A helical minibinder against a Paenibacillus RidA family protein

A phenylalanine on a surface loop is the most distinctive residue of this site on a RidA family protein from Paenibacillus. The rest of the site consists of further loops, which mix polar and nonpolar side chains, and one face of a helix. The binder is a miniprotein of 67 residues, with two helices joined by a short loop. All structures and binding effects described here come from computation rather than measurement.

Target sequence: MNIKRQSYGTEEIPFSPFSESDSHLFVSGQGGNDPLTGEINIGDLESQTINTVKNIEIILGQRGLTLKDVVKVNIFLTNRQHYAQFNQIYSLLFPRPYPARTLIYCDLNFDLLVEIDVIAKLKPV

Starting binder: SVEDQIAELRRQLAEAQESAAEKKELVDELEANPDGPDDEYGLRHYFYQTAKNLVAYLQLKIAALQQ

This is the structural model for those sequences.
Amino acid sequence: MNIKRQSYGTEEIPFSPFSESDSHLFVSGQGGNDPLTGEINIGDLESQTINTVKNIEIILGQRGLTLKDVVKVNIFLTNRQHYAQFNQIYSLLFPRPYPARTLIYCDLNFDLLVEIDVIAKLKPV
Amino acid sequence: SVEDQIAELRRQLAEAQESAAEKKELVDELEANPDGPDDEYGLRHYFYQTAKNLVAYLQLKIAALQQ
Repeated sequence: MNIKRQSYGTEEIPFSPFSESDSHLFVSGQGGNDPLTGEINIGDLESQTINTVKNIEIILGQRGLTLKDVVKVNIFLTNRQHYAQFNQIYSLLFPRPYPARTLIYCDLNFDLLVEIDVIAKLKPV
Repeated sequence: SVEDQIAELRRQLAEAQESAAEKKELVDELEANPDGPDDEYGLRHYFYQTAKNLVAYLQLKIAALQQ
């Protein structure tokens, strides 16, 4: 049985960096890998959070948006002990007024400590 | 100056394109060897997608400055 031949071939992974409706842009969950090198700083919540937000900003920028356009944030952390440190880092990265937010704890792929997705409002055409 | 900004973005773009090509080679190697090791959790494809996002972003920034 050739189960290893079930790779996506030449197709990309089965999700897009973002998708959009008429009024909103939905960004796929981003992790803390460096956008240039792909490195994940294992055990380093600050580095991973900064890179996660950078990866989100890179995607938002493709549609001329910034973090100021974000209206909802979903946060996934692997460790309850990271809550206070995460909020401290988050408050420095996101502009006021803060968007609506959900935060839960769960297992994540790779060596990720944090994953974030956002919903942003599109600018009128 | 705008010319200095474009020159810097072109340097960053070249580096990002090289990284994306490296990640693509890893994906192509995986797909060429169906009996080889699994790409657990889709790591190679995810890194390739992230590299492509950066390339696309830098290309759009350069285009915007040239308009």

At the start, the binder's second helix makes most of the contacts. Its Leu43 lies against the target's Phe110, its Tyr46 and Thr50 hydrogen-bond to target Asn33, and its Leu54 rests on target Pro35, Leu36 and Ile58. Each design below is made from the best design so far, called the incumbent, and is compared with it.

The N53I variant is predicted to bind less tightly than the starting binder, which remains the incumbent. Asn53, on the binder's second helix, makes a backbone hydrogen bond to target Gln62, whereas the isoleucine variant cannot be placed reliably on the target. Isoleucine has the same backbone groups, so the difficulty may lie in fitting its branched side chain, although no dependable structure confirms this.

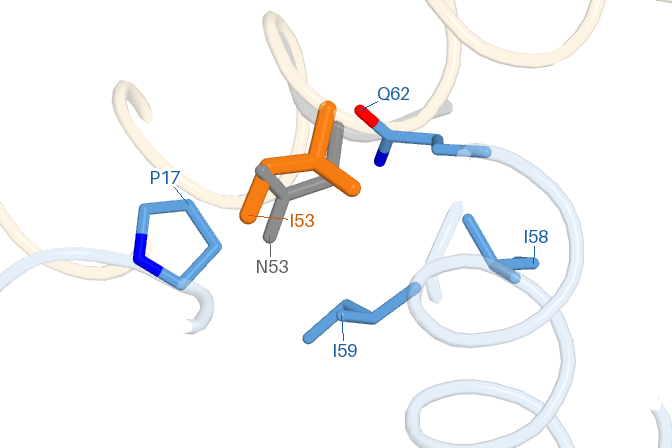
N53I laid onto the earlier pose, with the old side chain in gray, the new one in orange, and target Pro17, Ile58, Ile59 and Gln62 in blue. The close-ups each come from a single predicted structure, whose polar contacts are dashed; a bond that most other predictions lack is treated as absent in the text.

What is modeled next is L60A, and it appears to enhance binding. Leu60, toward the end of the binder's second helix, lies against target Gln62. Alanine only grazes that glutamine, but binder Ala56, one turn earlier, now meets it. The smaller side chain plausibly lets the helix settle closer to the target. L60A is carried forward.

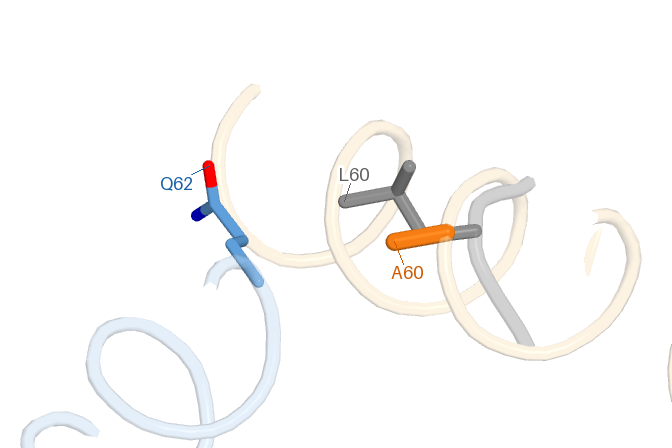
L60A beside target Gln62.

For E40Y/Y41Q/L43F, the predicted outcome is essentially no change in affinity. All three positions lie early in the binder's second helix. Position 40 has no lasting contact either way, and position 43 meets target Phe110 as leucine or phenylalanine. Unlike the tyrosine it replaces, Gln41 engages target Asn109 and Phe110 and hydrogen-bonds to the latter's backbone. Binder Glu31 and His45 also reach target Thr10. The added contacts bring no net advantage, and the incumbent stands.

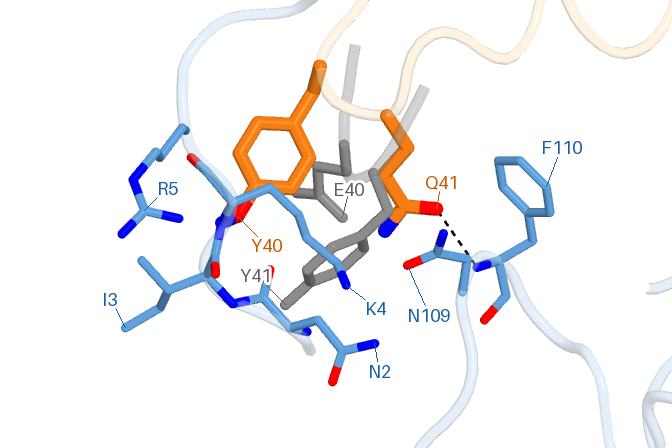
Y41Q and E40Y with target Asn2 through Arg5, Asn109 and Phe110.

The F47K variant is predicted to bind far more tightly than the incumbent. On the binder's second helix, Phe47 rests against target Asn33 and Ile40. Lysine instead lies along target Gly38 and forms a salt bridge with Glu39 of the same loop. A flexible chain with a positive tip seems to suit this acidic spot much better than an aromatic ring, even though binder Gln49 loses its contact with target Pro17. F47K joins L60A in the incumbent.

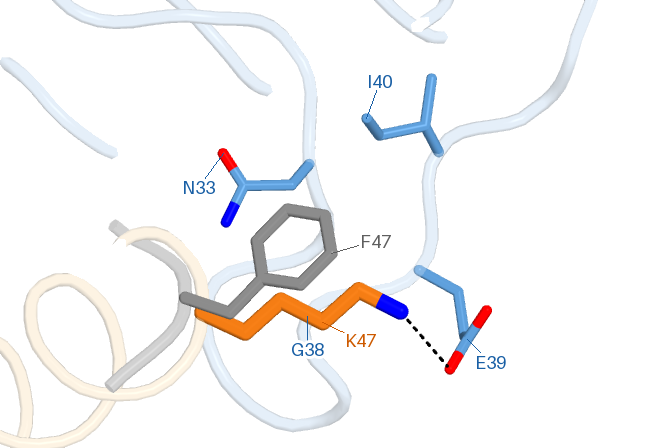
F47K with target Asn33, Gly38, Glu39 and Ile40.

When G36I is modeled, it appears to leave binding unaffected. Gly36, in the binder's connecting loop, has no persistent partner, while isoleucine makes a backbone hydrogen bond to target Arg5. Such a bond may do little more than replace one to water. The mutation is not kept.

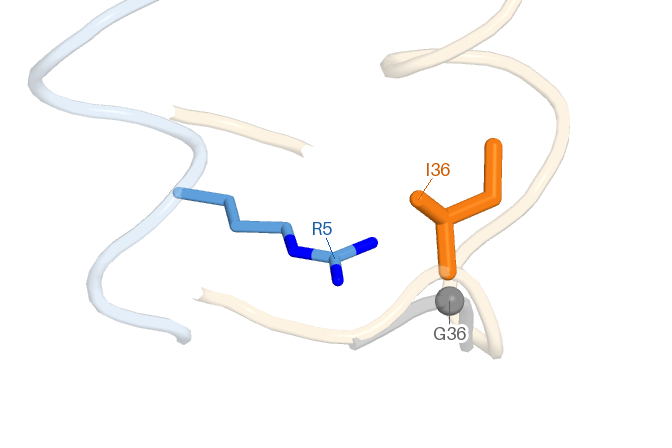
G36I beside target Arg5.

For L54F, the prediction is a loss of affinity. In the incumbent, Leu54 of the second helix contacts target Leu36 and Ile58. Phenylalanine keeps both and adds target Pro35, while binder Val27 and Glu31 gain contacts along the target loop from Ser7 to Thr10. The contacts alone do not explain the loss, although the rigid ring may fit this nonpolar patch less comfortably. Leucine stays.

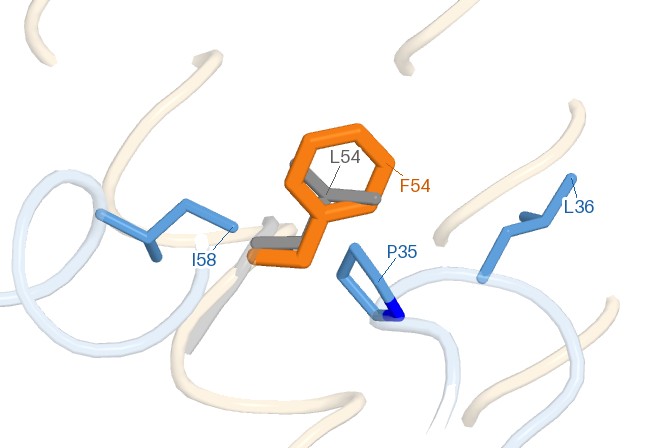
L54F with target Pro35, Leu36 and Ile58.

The G42Y variant is expected to bind about as tightly as the incumbent. Gly42, in the binder's second helix, only brushes target Phe110, whereas tyrosine lies against target Ile13. Binder Tyr41 and His45 also engage target Glu12, and binder Gln49 regains target Pro17. The broader contact yields no clear benefit, so glycine is retained.

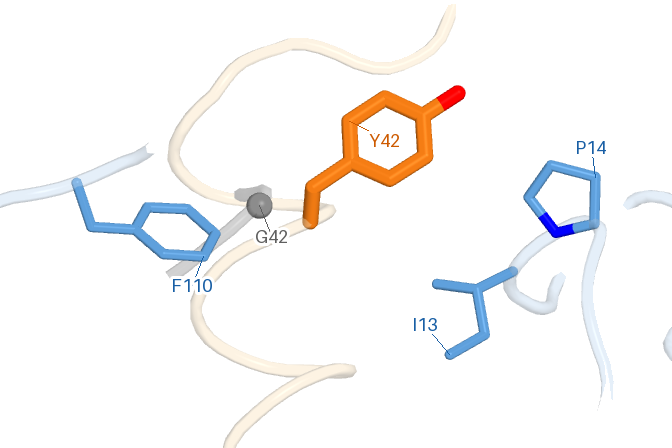
G42Y with target Ile13, Pro14 and Phe110.

Modeled together, E31M/T50V/L54V appear to impair binding severely. Met31, on the binder's first helix, makes only glancing contact with target Arg5 and Gly9, where glutamate had no steady partner. On the second helix, Val50 still meets target Asn33 and Pro35 but lacks threonine's hydroxyl and its hydrogen bond to that asparagine. The shorter Val54 touches target Pro35 in place of Leu36 and Ile58. Binder Glu15, Ser19 and Lys23 also lose their hold on target Leu36 and Thr37. Either valine could be costly, but their effects cannot be separated, and the design is set aside.

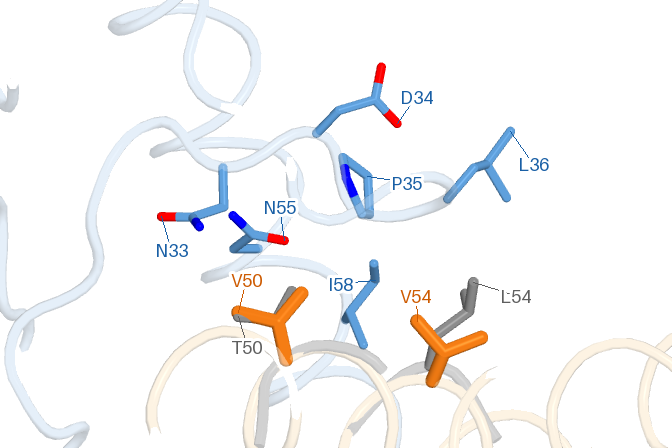
T50V and L54V with target Asn33 through Leu36, Asn55 and Ile58.

For Y41R, the computed affinity is about unchanged. Binder Tyr41 scarcely reaches target Ile13 in this incumbent, and arginine finds no regular partner. There seems to be little to lose or gain in the exchange, and tyrosine remains.

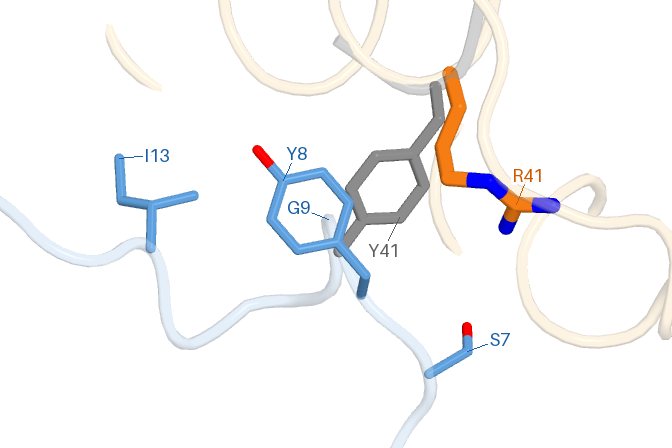
Y41R with target Ser7, Tyr8, Gly9 and Ile13.

The Y46E variant is predicted to bind far less tightly than the incumbent. Tyr46, on the binder's second helix, lies against target Asn33 and Phe110 and hydrogen-bonds to that asparagine and to the backbone of target Gly31. With glutamate these contacts disappear, the binder shifts, and the new carboxylate sits near target Asp44. Loss of the ring and repulsion between like charges probably both contribute. The mutation is dropped.

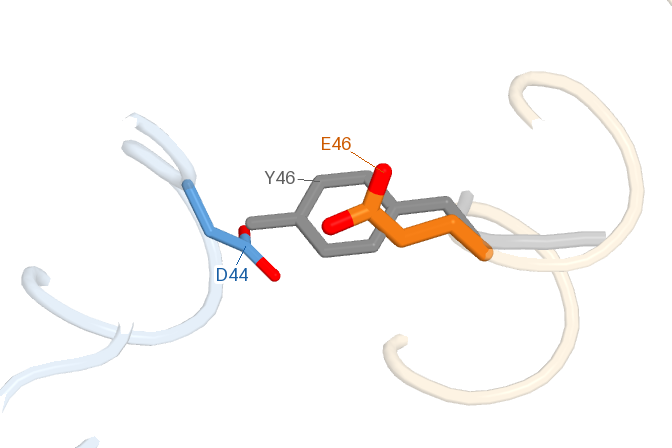
Y46E near target Asp44, with the old binder laid onto the new pose.

What is modeled in this case is E15L/G42K/L54E, and it appears to weaken binding greatly. In the incumbent, Glu15 of the first helix touches target Leu36, Gly42 skims target Phe110, and Leu54 contacts target Leu36 and Ile58. The variant has no trustworthy placement to compare. Putting a charge at position 54 against nonpolar side chains is a likely cause, but the other two mutations may share responsibility. None is kept.

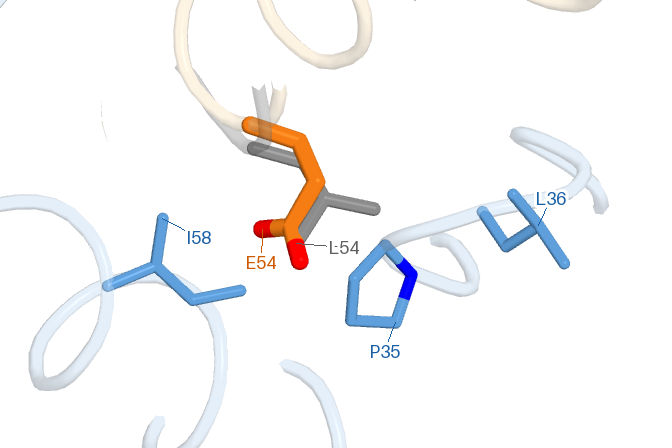
L54E laid onto the earlier pose, with target Pro35, Leu36 and Ile58.

For N53H, the predicted outcome is lower affinity. Histidine preserves the asparagine's contact with target Ile59 and its backbone hydrogen bond to target Gln62, and it adds target Pro17. Nearby, binder Gln49 takes the place of binder His45 against target Ile13. Taken with N53I, this suggests that the position suits a compact polar side chain. Asparagine stays.

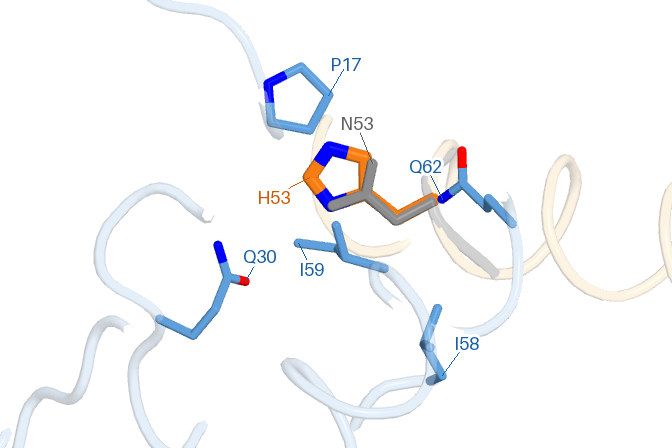
N53H with target Pro17, Gln30, Ile58, Ile59 and Gln62.

The K23R variant is computed to bind less tightly than the incumbent. At this position on the binder's first helix, both lysine and arginine hydrogen-bond to the backbone of target Thr37, and the variant adds a bond from binder Glu31 to target Ser7. These contacts offer no explanation for the loss. Lysine is retained.

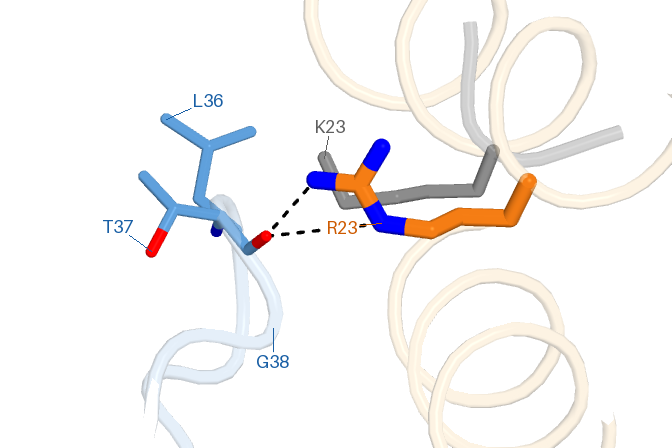
K23R with target Leu36, Thr37 and Gly38.

When L30A/G36L/Y46F is modeled, it appears to strengthen binding. Binder positions 30 and 36, previously without steady contacts, now approach target Arg5, with Ala30 on the first helix touching it lightly and Leu36 in the loop making a backbone hydrogen bond. Binder Phe46 gives up tyrosine's hydrogen bonds, keeps target Asn33 and Phe110, and adds target Leu112. Binder Val27 also meets target Thr10, and binder Glu31 bonds to target Ser7 and the backbone of Gly9. Set beside Y46E, this suggests that the ring at position 46 matters more than its hydroxyl, although no single mutation can be credited with the gain. All three are carried forward.

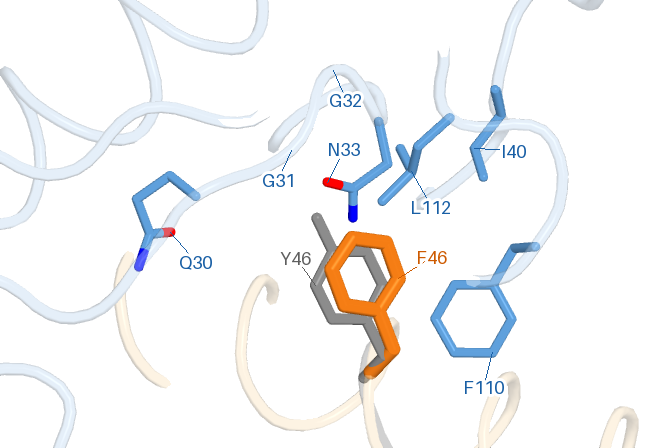
Y46F with target Gln30 through Asn33, Ile40, Phe110 and Leu112.

For E15G, the prediction is no appreciable change in affinity. Binder Glu15 leans on target Leu36, which glycine hardly reaches, while binder His45 and Tyr48 gain contacts with target Thr10 and Glu11, respectively. The glutamate's contact may be minor, or the new ones may offset its loss. The incumbent stands.

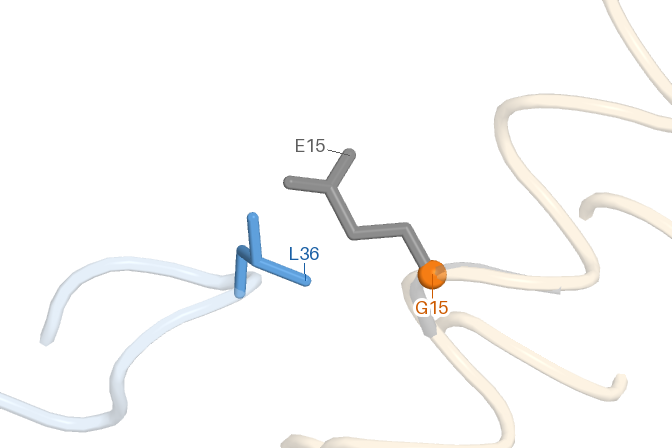
E15G beside target Leu36.

The E31Q variant is predicted to bind about as tightly as the incumbent. Binder Glu31 hydrogen-bonds to target Ser7 and the backbone of Gly9, whereas the neutral glutamine lies against target Arg5 and bonds to its backbone. Binder Val27 loses target Thr10, and binder Tyr41 loses target Tyr8. This edge of the interface seems to accept more than one arrangement. Glutamate remains.

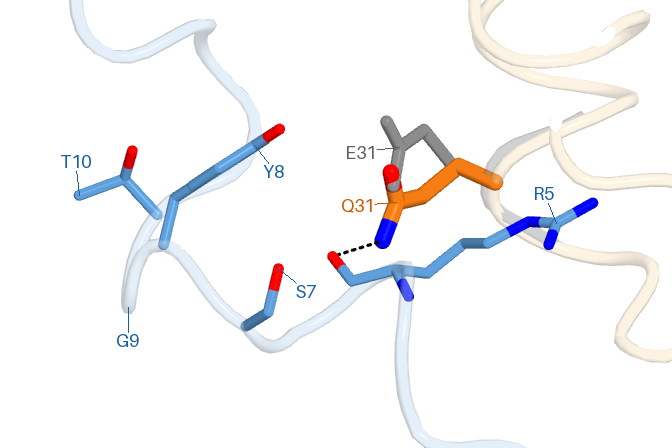
E31Q with target Arg5 and Ser7 through Thr10.

Y41R is modeled again, now in the newer incumbent, and it appears to leave binding unaffected. Here binder Tyr41 rests on target Arg5 and Tyr8 and hydrogen-bonds to the latter's backbone. Arginine keeps none of this. Binder Leu36 and Asp38 also lose their respective hydrogen bond and salt bridge to target Arg5, and binder Val27 leaves target Thr10. That so much can go without a clear cost suggests these contacts contribute little on balance. The mutation is not adopted.

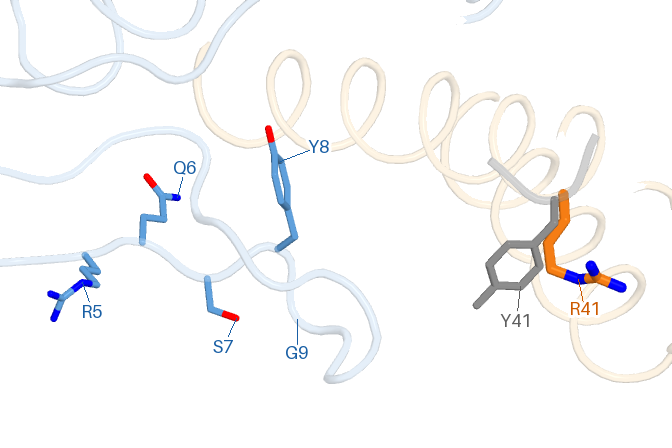
Y41R with target Arg5 through Gly9.

For L43F, the predicted outcome is much the same affinity. Binder Leu43 contacts target Phe110, and phenylalanine keeps that contact while extending to target Ile40. In keeping with E40Y/Y41Q/L43F, either nonpolar side chain seems adequate here, and leucine stays.

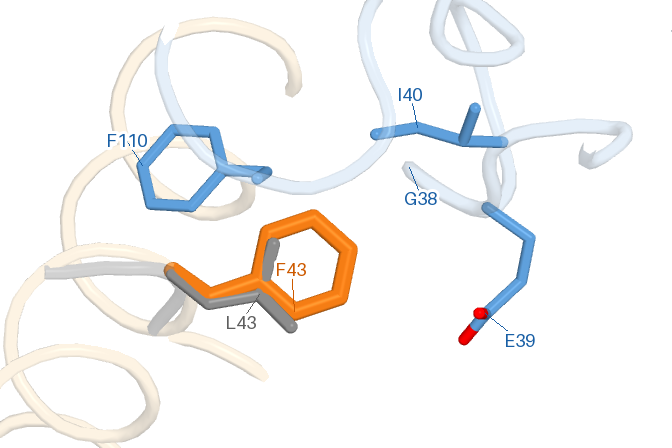
L43F with target Gly38, Glu39, Ile40 and Phe110.

The best design of the series is L30A/G36L/Y46F/F47K/L60A. It is predicted to bind far more tightly than the starting binder, and its interface is modeled with confidence.

Final binder: SVEDQIAELRRQLAEAQESAAEKKELVDEAEANPDLPDDEYGLRHFKYQTAKNLVAYLQAKIAALQQ

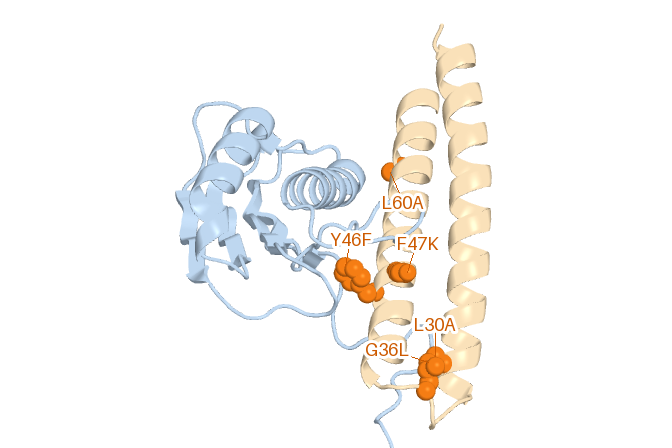
The whole final complex, with the target in pale blue, the binder in pale orange, and side chains that differ from the start as orange spheres.

The predictions favor a binder whose second helix carries the interface. Position 46 calls for an aromatic ring against target Asn33, Phe110 and Leu112, and position 47 for a lysine that can pair with target Glu39. Leucine is the preferred side chain among those tried at position 54, facing target Pro35, Leu36 and Ile58. Near target Gln62, compact residues do best, with asparagine at 53 and alanine at 60. Threonine at 50, bonded to target Asn33, is worth keeping, although its role is never tested alone. On the first helix, lysine at 23 is favored over arginine.

The predictions argue against an acid at binder position 46, isoleucine or histidine at 53, and phenylalanine at 47 or 54. Valine and glutamate at 54 are also suspect, though each appears only alongside other mutations. Binder positions 15, 31, 36 and 41 to 43 tolerate the single substitutions tried, and added contacts there do not by themselves raise the predicted affinity.